Biochemist: The target is a phage protein: MTLPENYRRVLNLIKVGADNPITGAEISLILKLEERSVQSIISSLITRYNVPIIGIRHGFNRGYFIPANKEELLGGAKAFYNQVQKEQERLSVLLNADLTSYKELLKGG

The starting nanobody, numbered sequentially along its chain, is: QVQLVESGGALVQPGGSLRLSCAASGFTFGNAVFRWYRQAPGKEREWVAGMSARTGISSYEDSVKGRFTISRDDARNTVYLQMNSLKPEDTAVYYCNVDWDDDYWGQGTQVTVSS

Structure prediction before any mutation:
């Protein structure tokens, strides 16, 4: 597996641990790459190269890091994880639903 | 709400010095990234310098490296651009930019380097 030069340069700046974040803007400053390019590279590192990069958008610890353990991984992905759980609940309802039972809820009205 | 107000732009002779200020309000500096951009008439806006508040890392466009220095005063929530050895090519409107939770821009201040 071979990374393009700029992908390697970006990945080298992303540290392990939630206490060591680096923002896209900071990476852009160091490497003199446009922020859009940095964002695109990070997206590809995640989706094409399976690098476990967590991005925190707000707060003192905003920025990118590689989780040091599962607690950091799940904490960083909590909002997305909760969304996936809600979608799984909806799917379960649909897969188990009777196609006509909902009509009882419309009676009386 | 975030507000940025640039000041310090002036007419100066080649070789002169000037310090631009960017007074910020509506956030604390903590983890923001500060940048200066400039735009000469008829040209695209170009990046000049930047600084991470969290790490203190700064970076400069090659043509200004060694002549310009970005700095900050946390007590006054102000970012500075010290410009030395000014050249006619530095003539532009200079803009302050802050990357915090979104991109924020000031209105710009005019710097003119002319004999």
């Amino acid at each position: 597996m071979t990374l393009p030069e700029n992908y390697r340069r970006v990945l080298n700046l992303i540290k392990v641990g939630a206490d060591n974040p680096i923002t896209g803007a900071e990476i852009s400053l160091i490497l003199k790459l446009e922020e859009r390019s940095v964002q695109s590279i990070i997206s590809s590192l995640i989706t094409r190269y399976n690098v476990p990069i967590i991005g925190i958008r707000h707060g003192f610890n905003r920025g990118y890091f590689i989780p040091a353990n599962k607690e950091e991984l799940l904490g960083g992905a909590k909002a997305f994880y909760n969304q996936v759980q809600k979608e799984q609940e909806r799917l379960s309802v649909l897969l188990n639903a009777d196609l006509t039972s909902y009509k009882e809820l419309l009676k009386g009205g | 709400q975030v507000q940025l107000v640039e000041s310090g732009g002036a007419l100066v002779q080649p070789g002169g010095s000037l310090r631009l200020s960017c007074a910020a309000s509506g956030f604390t500096f903590g983890n923001a990234v500060f940048r200066w951009y400039r735009q000469a008439p008829g040209k695209e806006r170009e990046w000049v310098a930047g600084m991470s508040a969290r790490t203190g890392i700064s970076s400069y466009e090659d043509s200004v490296k060694g002549r310009f220095t970005i700095s900050r005063d946390d007590a006054r929530n102000t970012v500075y651009l010290q410009m030395n050895s000014l050249k006619p090519e530095d003539t532009a409107v200079y803009y302050c930019n802050v990357d915090w939770d979104d991109d924020y821009w000031g209105q710009g201040t005019q710097v003119t380097v002319s004999s």

Structural biologist: All structures and outcomes here are computed, with no measured affinities behind them.

Biochemist: The first candidate swaps Gly50 to Thr and Ser52 to Gly, in CDR2. How does it fare?

Structural biologist: It scores below the starting design, which remains our reference. Ser52 hydrogen-bonds to the target's Glu26, and Gly50 grazes its Leu29. The candidate cannot be placed reliably; losing the hydroxyl or crowding Leu29 could be responsible.

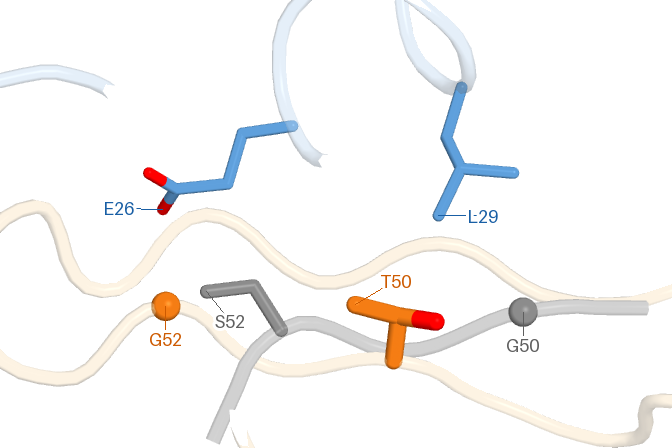
Ser52 to Gly and Gly50 to Thr, with old side chains gray, new ones orange, and the target's Glu26 and Leu29 blue. These views use one predicted model apiece and draw its polar contacts as dashes; the discussion ignores those that don't recur across predictions.

Biochemist: What about Gly50 to Phe with Ile57 to Val?

Structural biologist: The calculation disfavors it. Ile57, also in CDR2, rests against the target's Ile30. Valine shortens that hydrophobic reach, while phenylalanine adds bulk near the target's Leu29, but the pose is too uncertain to separate their effects.

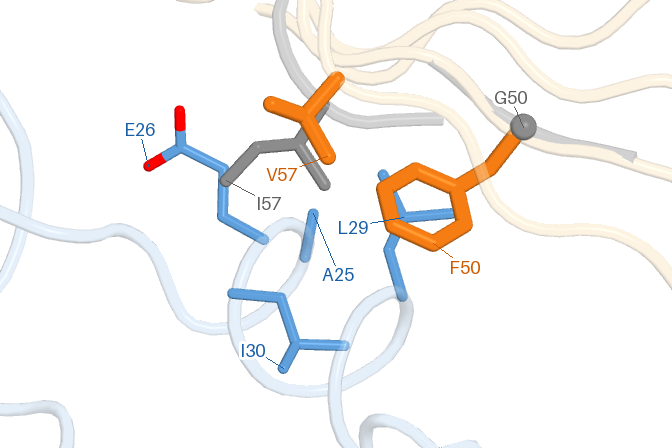
Gly50 to Phe and Ile57 to Val, overlaid on the reference pose near target Leu29 and Ile30.

Biochemist: And Ser52 to Asp with Ser59 to Arg?

Structural biologist: Predicted affinity is lower. In the reference, Ser59 of CDR2 touches the target's Leu29 and hydrogen-bonds to its backbone. Arginine may be too long there, and Asp52 could repel the target's Glu26, though no dependable pose emerges.

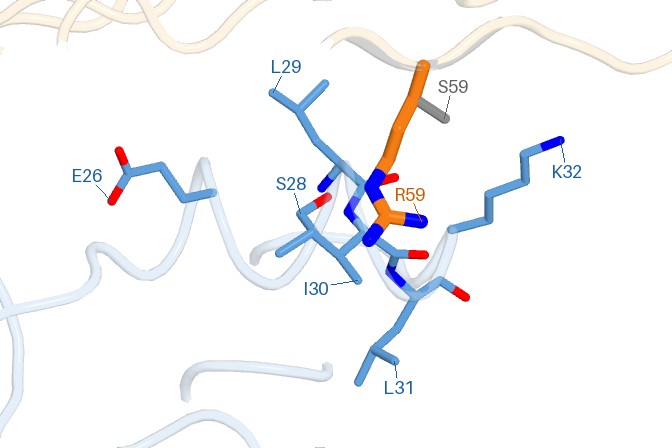
Ser59 to Arg, overlaid on the reference pose near target Leu29 and Lys32.

Biochemist: What does Thr55 to Leu do, in CDR2?

Structural biologist: It is favored by the calculation and becomes the reference. Threonine only brushes the target's Glu26, whereas leucine lies against both Glu26 and Ile22. The longer nonpolar side chain probably buries more surface. The nanobody's framework Trp47 also gains contact with the target's Leu29.

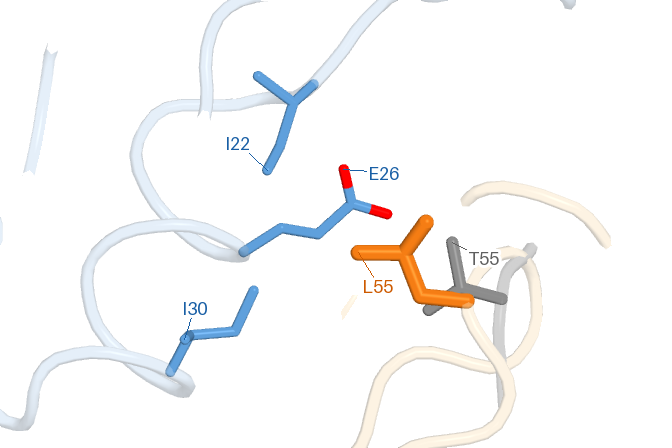
Thr55 to Leu beside target Ile22, Glu26 and Ile30.

Biochemist: How about Gly30 to Ser in CDR1 with Asp99 to His in CDR3?

Structural biologist: That scores below the reference. Asp99 forms a salt bridge and a backbone hydrogen bond with the target's Arg62. Histidine loses both, although it still touches the target's Ala25. Ser30 adds only a glancing contact with the target's Phe60, so I suspect position 99.

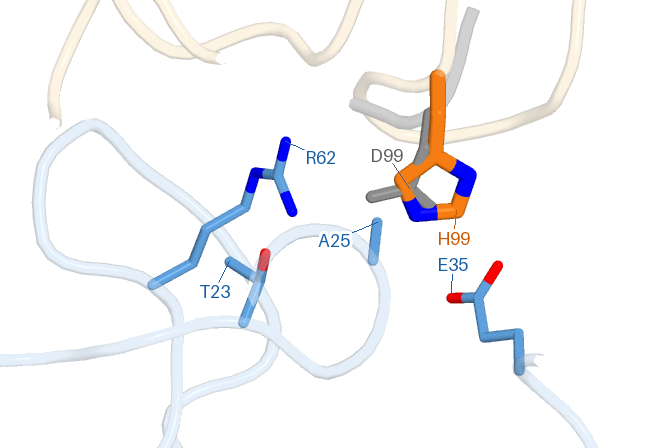
Asp99 to His among target Ala25, Glu35 and Arg62.

Biochemist: And Asp101 to Glu, in CDR3?

Structural biologist: Predicted affinity is about the same, so the reference stands. Aspartate scarcely reaches the target's Arg57 and His58. The longer glutamate leans on His58 and hydrogen-bonds to it and to the Gly59 backbone. The contacts don't explain why this brings no gain.

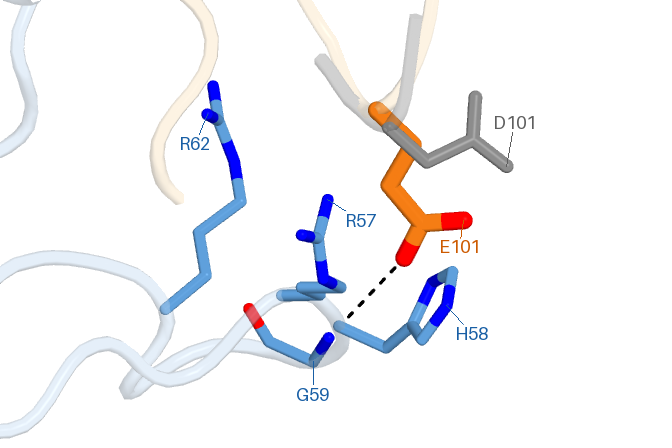
Asp101 to Glu near target Arg57, His58 and Gly59.

Biochemist: What happens with Arg35 to Lys and Asp99 to Ser?

Structural biologist: The pair is disfavored by the calculation. Lys35, in CDR1, preserves the salt bridge to the target's Glu35. Ser99 keeps the backbone hydrogen bond with the target's Arg62 but gives up that salt bridge and the contact with Ala25. Contacts slip elsewhere too, and neither swap is isolated.

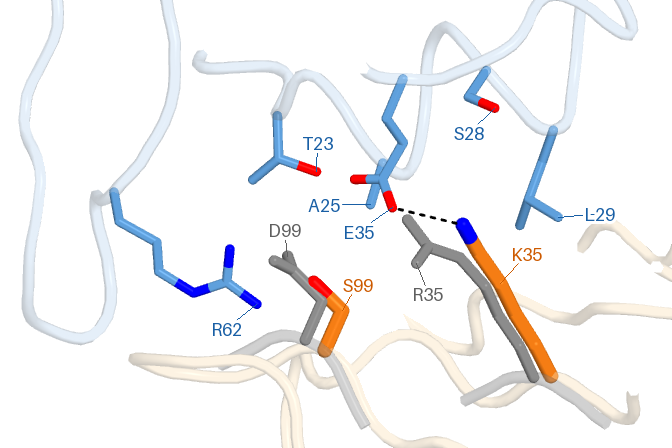
Asp99 to Ser and Arg35 to Lys near target Ala25, Glu35 and Arg62.

Biochemist: Suppose Gly50 to Asp accompanies Asp99 to His?

Structural biologist: Predicted affinity is far lower, and the binding mode is unresolved. His99 removes the charge that pairs with the target's Arg62, but an earlier candidate carried it and still docked. That casts suspicion on Asp50, which would put a charge beside the target's hydrophobic Leu29.

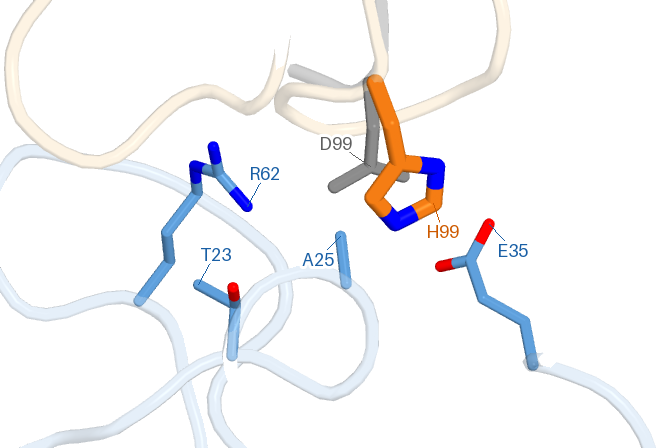
Asp99 to His near target Thr23, Ala25 and Arg62.

Biochemist: What about Ala32 to Gly in CDR1 with Arg54 to Gly in CDR2?

Structural biologist: It scores far below the reference, with no trustworthy pose. Arg54 forms a salt bridge with the target's Glu26, touches Pro21 and hydrogen-bonds to the backbone of Phe60 and Arg62. Ala32 merely skims that Arg62, so removing the nanobody's arginine is the likelier cause.

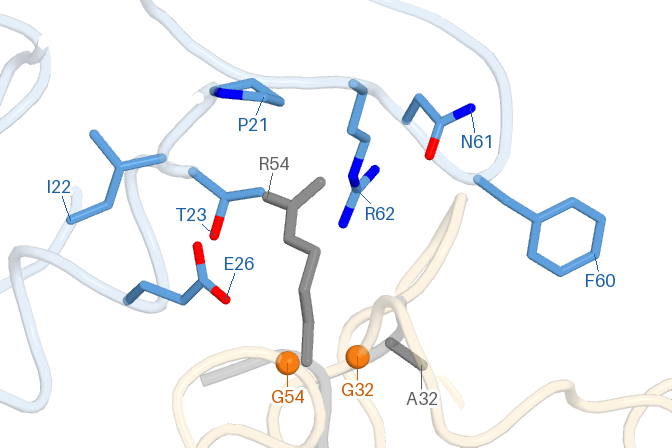
Arg54 to Gly and Ala32 to Gly near target Glu26, Phe60 and Arg62.

Biochemist: And Arg54 to Ile with Ser59 to Lys?

Structural biologist: The calculation strongly disfavors it and cannot settle on a placement. Isoleucine offers neither charge for the target's Glu26 nor side-chain donors for the nearby backbone. Lysine may also fit poorly where serine meets the target's Leu29.

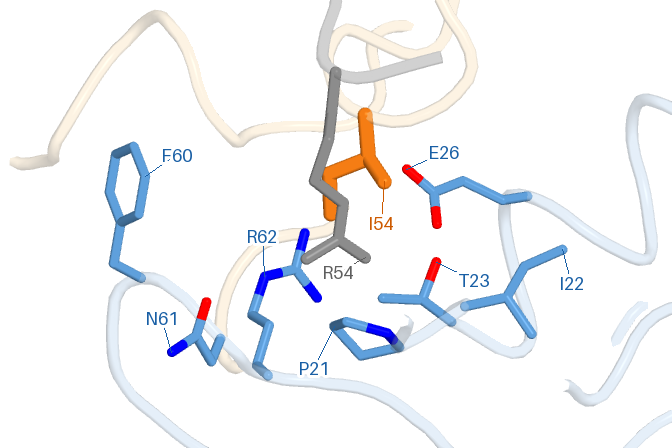
Arg54 to Ile, overlaid on the reference pose near target Glu26, Phe60 and Arg62.

Biochemist: How do Arg35 to Leu and Ile57 to Phe fare together?

Structural biologist: They score far below the reference. Leucine cannot form the salt bridge to the target's Glu35, and an aromatic ring may crowd its Ile30. With the pose in doubt, either could be the cause.

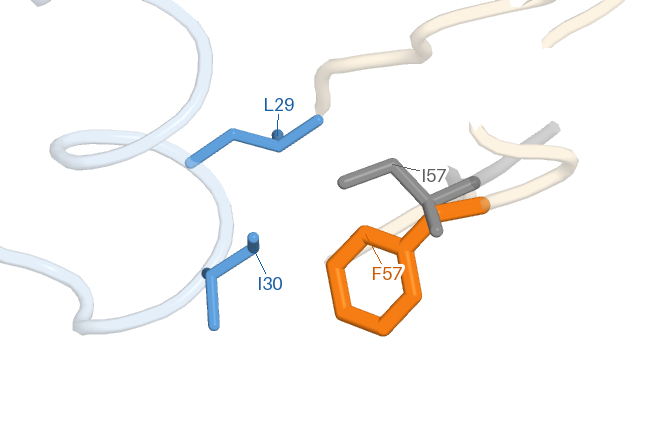
Ile57 to Phe beside target Leu29 and Ile30.

Biochemist: What about Asn31 to Gly in CDR1 with Asp101 to Glu?

Structural biologist: Predicted affinity is higher, making this the reference. Gly31 gives up asparagine's hydrogen bonds to the target's Gly59 and Phe60 backbone but keeps its own backbone bond to Arg62. Glu101 again reaches the target's His58 and Gly59, although Asp99 loses its salt bridge.

The nanobody's Trp100 now meets the target's Gly59, while Arg54 adds contacts with Pro21 and Phe60. Since Glu101 alone was neutral, Gly31 appears to matter, perhaps by letting the loops settle closer, though it may need Glu101 alongside.

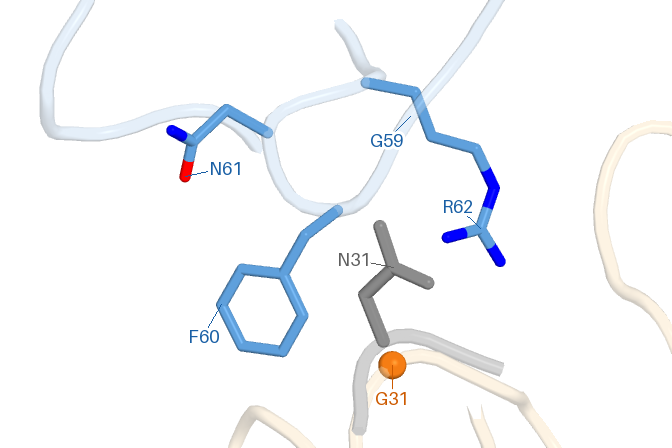
Asn31 to Gly beside target Gly59, Phe60 and Arg62.

Biochemist: And if we then swap Gly31 to Ser?

Structural biologist: It is disfavored by the calculation. Serine adds a hydrogen bond to the target's Arg62, but the nanobody's Trp100 loses its snug fit against Gly59, Phe60 and Arg62. Even a small side chain at 31 seems to interfere, costing more than the bond returns.

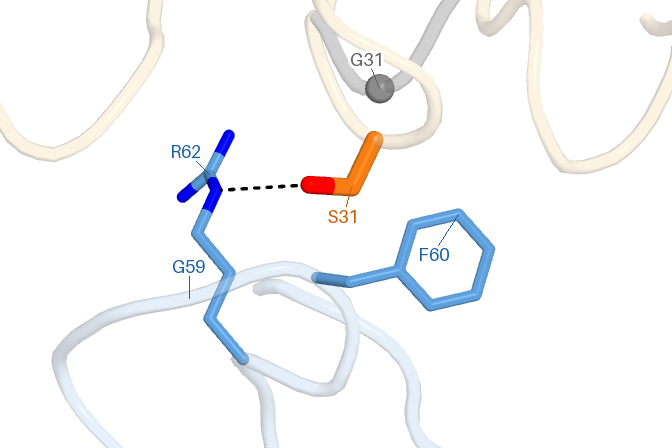
Gly31 to Ser near target Gly59, Phe60 and Arg62.

Biochemist: What do Thr28 to Pro and Ala32 to Gly do, in CDR1?

Structural biologist: They score above the reference and are carried forward. Proline drops threonine's faint contact with the target's Phe60, and Gly32, like alanine, just skims Arg62. The nanobody's Asp99 regains its salt bridge to that arginine. A change in loop shape is plausible, but neither swap can be credited alone.

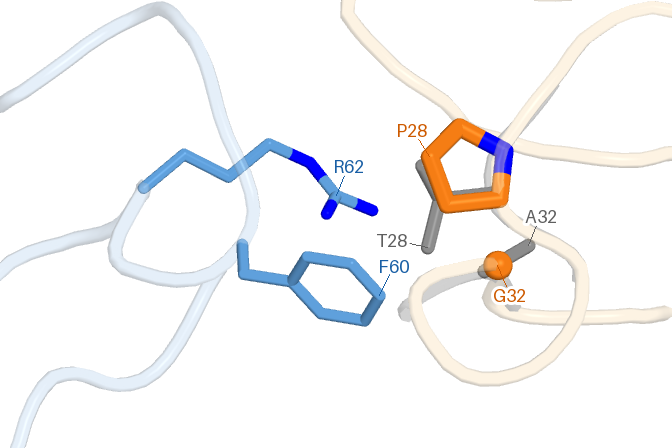
Ala32 to Gly and Thr28 to Pro near target Phe60 and Arg62.

Biochemist: How does Ser52 to Asp fare by itself?

Structural biologist: Predicted affinity is far lower. The hydrogen bond to the target's Glu26 gives way to two negative charges side by side, which probably repel. The nanobody's Val33 and Trp47 also lose contact with the target's Leu29, although Ile57 gains it.

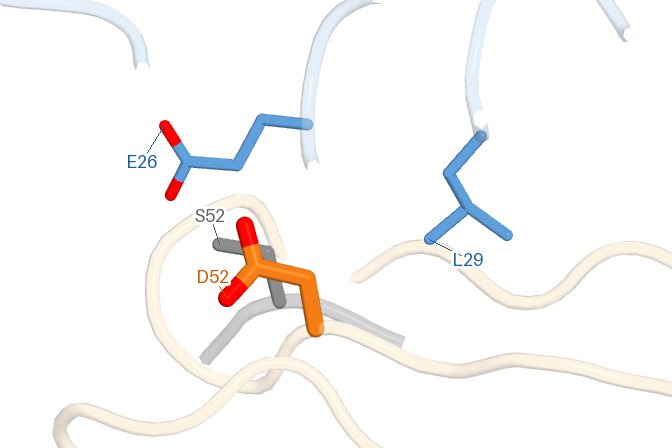
Ser52 to Asp beside target Glu26 and Leu29.

Biochemist: And Pro28 to Ile with Trp100 to Gln?

Structural biologist: The calculation strongly disfavors them. Neither residue at 28 makes steady contact. Trp100, in CDR3, covers the target's Gly59, Phe60 and Arg62, whereas glutamine hardly reaches Arg62. The nanobody's Gly31 and Asp99 also lose their backbone bonds to that arginine. Losing the broad ring probably dominates, though proline's removal may contribute.

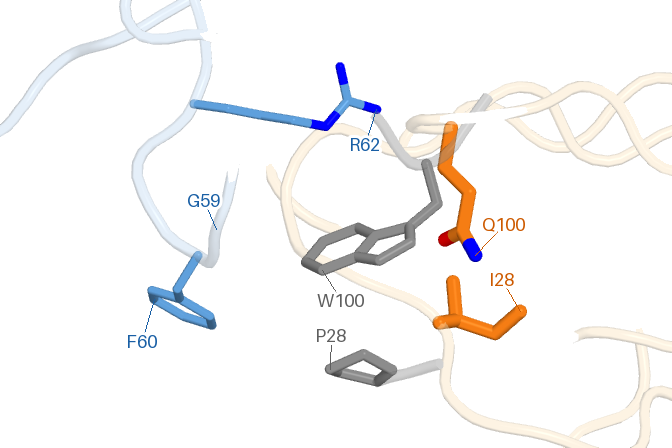
Trp100 to Gln and Pro28 to Ile near target Gly59, Phe60 and Arg62.

Biochemist: What about Gly30 to Ser alone?

Structural biologist: It scores about level with the reference, which stays. Both residues only graze the target's Phe60, so the hydroxyl seems to have little to do. This supports suspecting His99 in their earlier pairing.

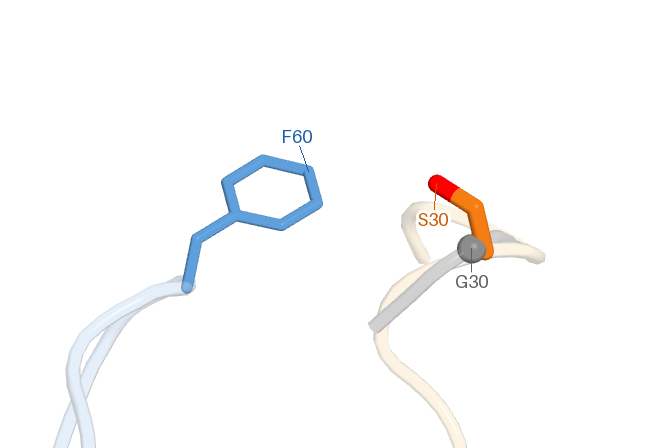
Gly30 to Ser near target Phe60.

Biochemist: And Arg54 to Pro?

Structural biologist: It scores far below the reference, with no credible pose. Proline cannot supply the salt bridge to the target's Glu26 or the hydrogen bonds to the Pro21, Phe60 and Arg62 backbone. It may also distort CDR2, but losing that polar network fits the glycine and isoleucine candidates too.

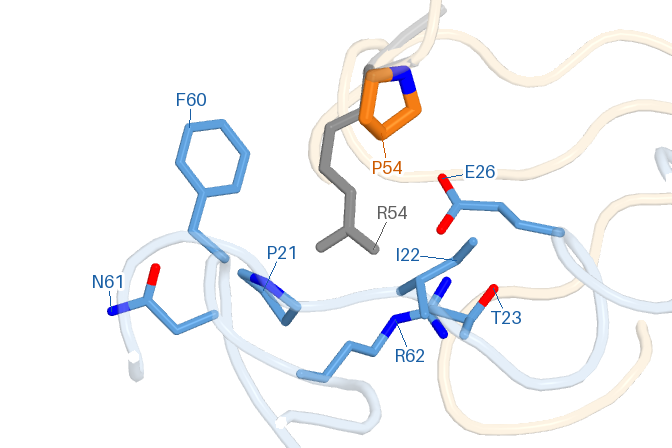
Arg54 to Pro among target Pro21, Glu26, Phe60 and Arg62.

Biochemist: Which design is best overall?

Structural biologist: The one carrying Thr28 to Pro, Asn31 to Gly, Ala32 to Gly, Thr55 to Leu and Asp101 to Glu. Its predicted affinity is far higher than the start's, and its interface is confidently modelled.

Its sequence is: QVQLVESGGALVQPGGSLRLSCAASGFPFGGGVFRWYRQAPGKEREWVAGMSARLGISSYEDSVKGRFTISRDDARNTVYLQMNSLKPEDTAVYYCNVDWEDDYWGQGTQVTVSS

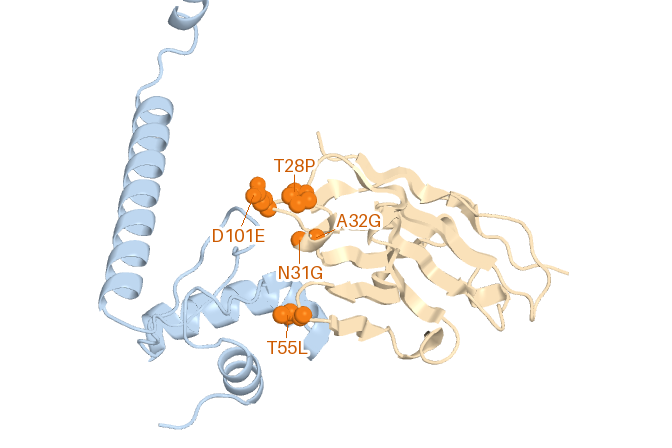
The final complex, target pale blue and nanobody pale orange, with side chains that differ from the start as orange spheres.

Biochemist: So what does this target want from a binder?

Structural biologist: Around the target's Glu26, the predictions favor the nanobody's Arg54 for charge and backbone hydrogen bonds, a neutral hydroxyl at 52, and leucine at 55 reaching toward Ile22. Against the target's loop from His58 to Arg62, they favor the broad ring of Trp100, glycine at 31 and acidic Asp99. Pro28 and Gly32 are supported only as a pair, and Glu101 only alongside Gly31.

The nanobody's Val33, Trp47, Ile57 and Ser59 cover the target's Leu29 and Ile30, while its Arg35 and Asp62 pair with the target's Glu35 and Lys32, though none was swapped alone.

The predictions argue against an acid at 52, serine or asparagine at 31, and replacing Arg54. Less certainly, because those swaps came in pairs, they discourage losing Trp100 or Asp99, any enlargement of Gly50, and long basic residues at 59. Extra hydrogen bonds alone do not ensure higher predicted affinity.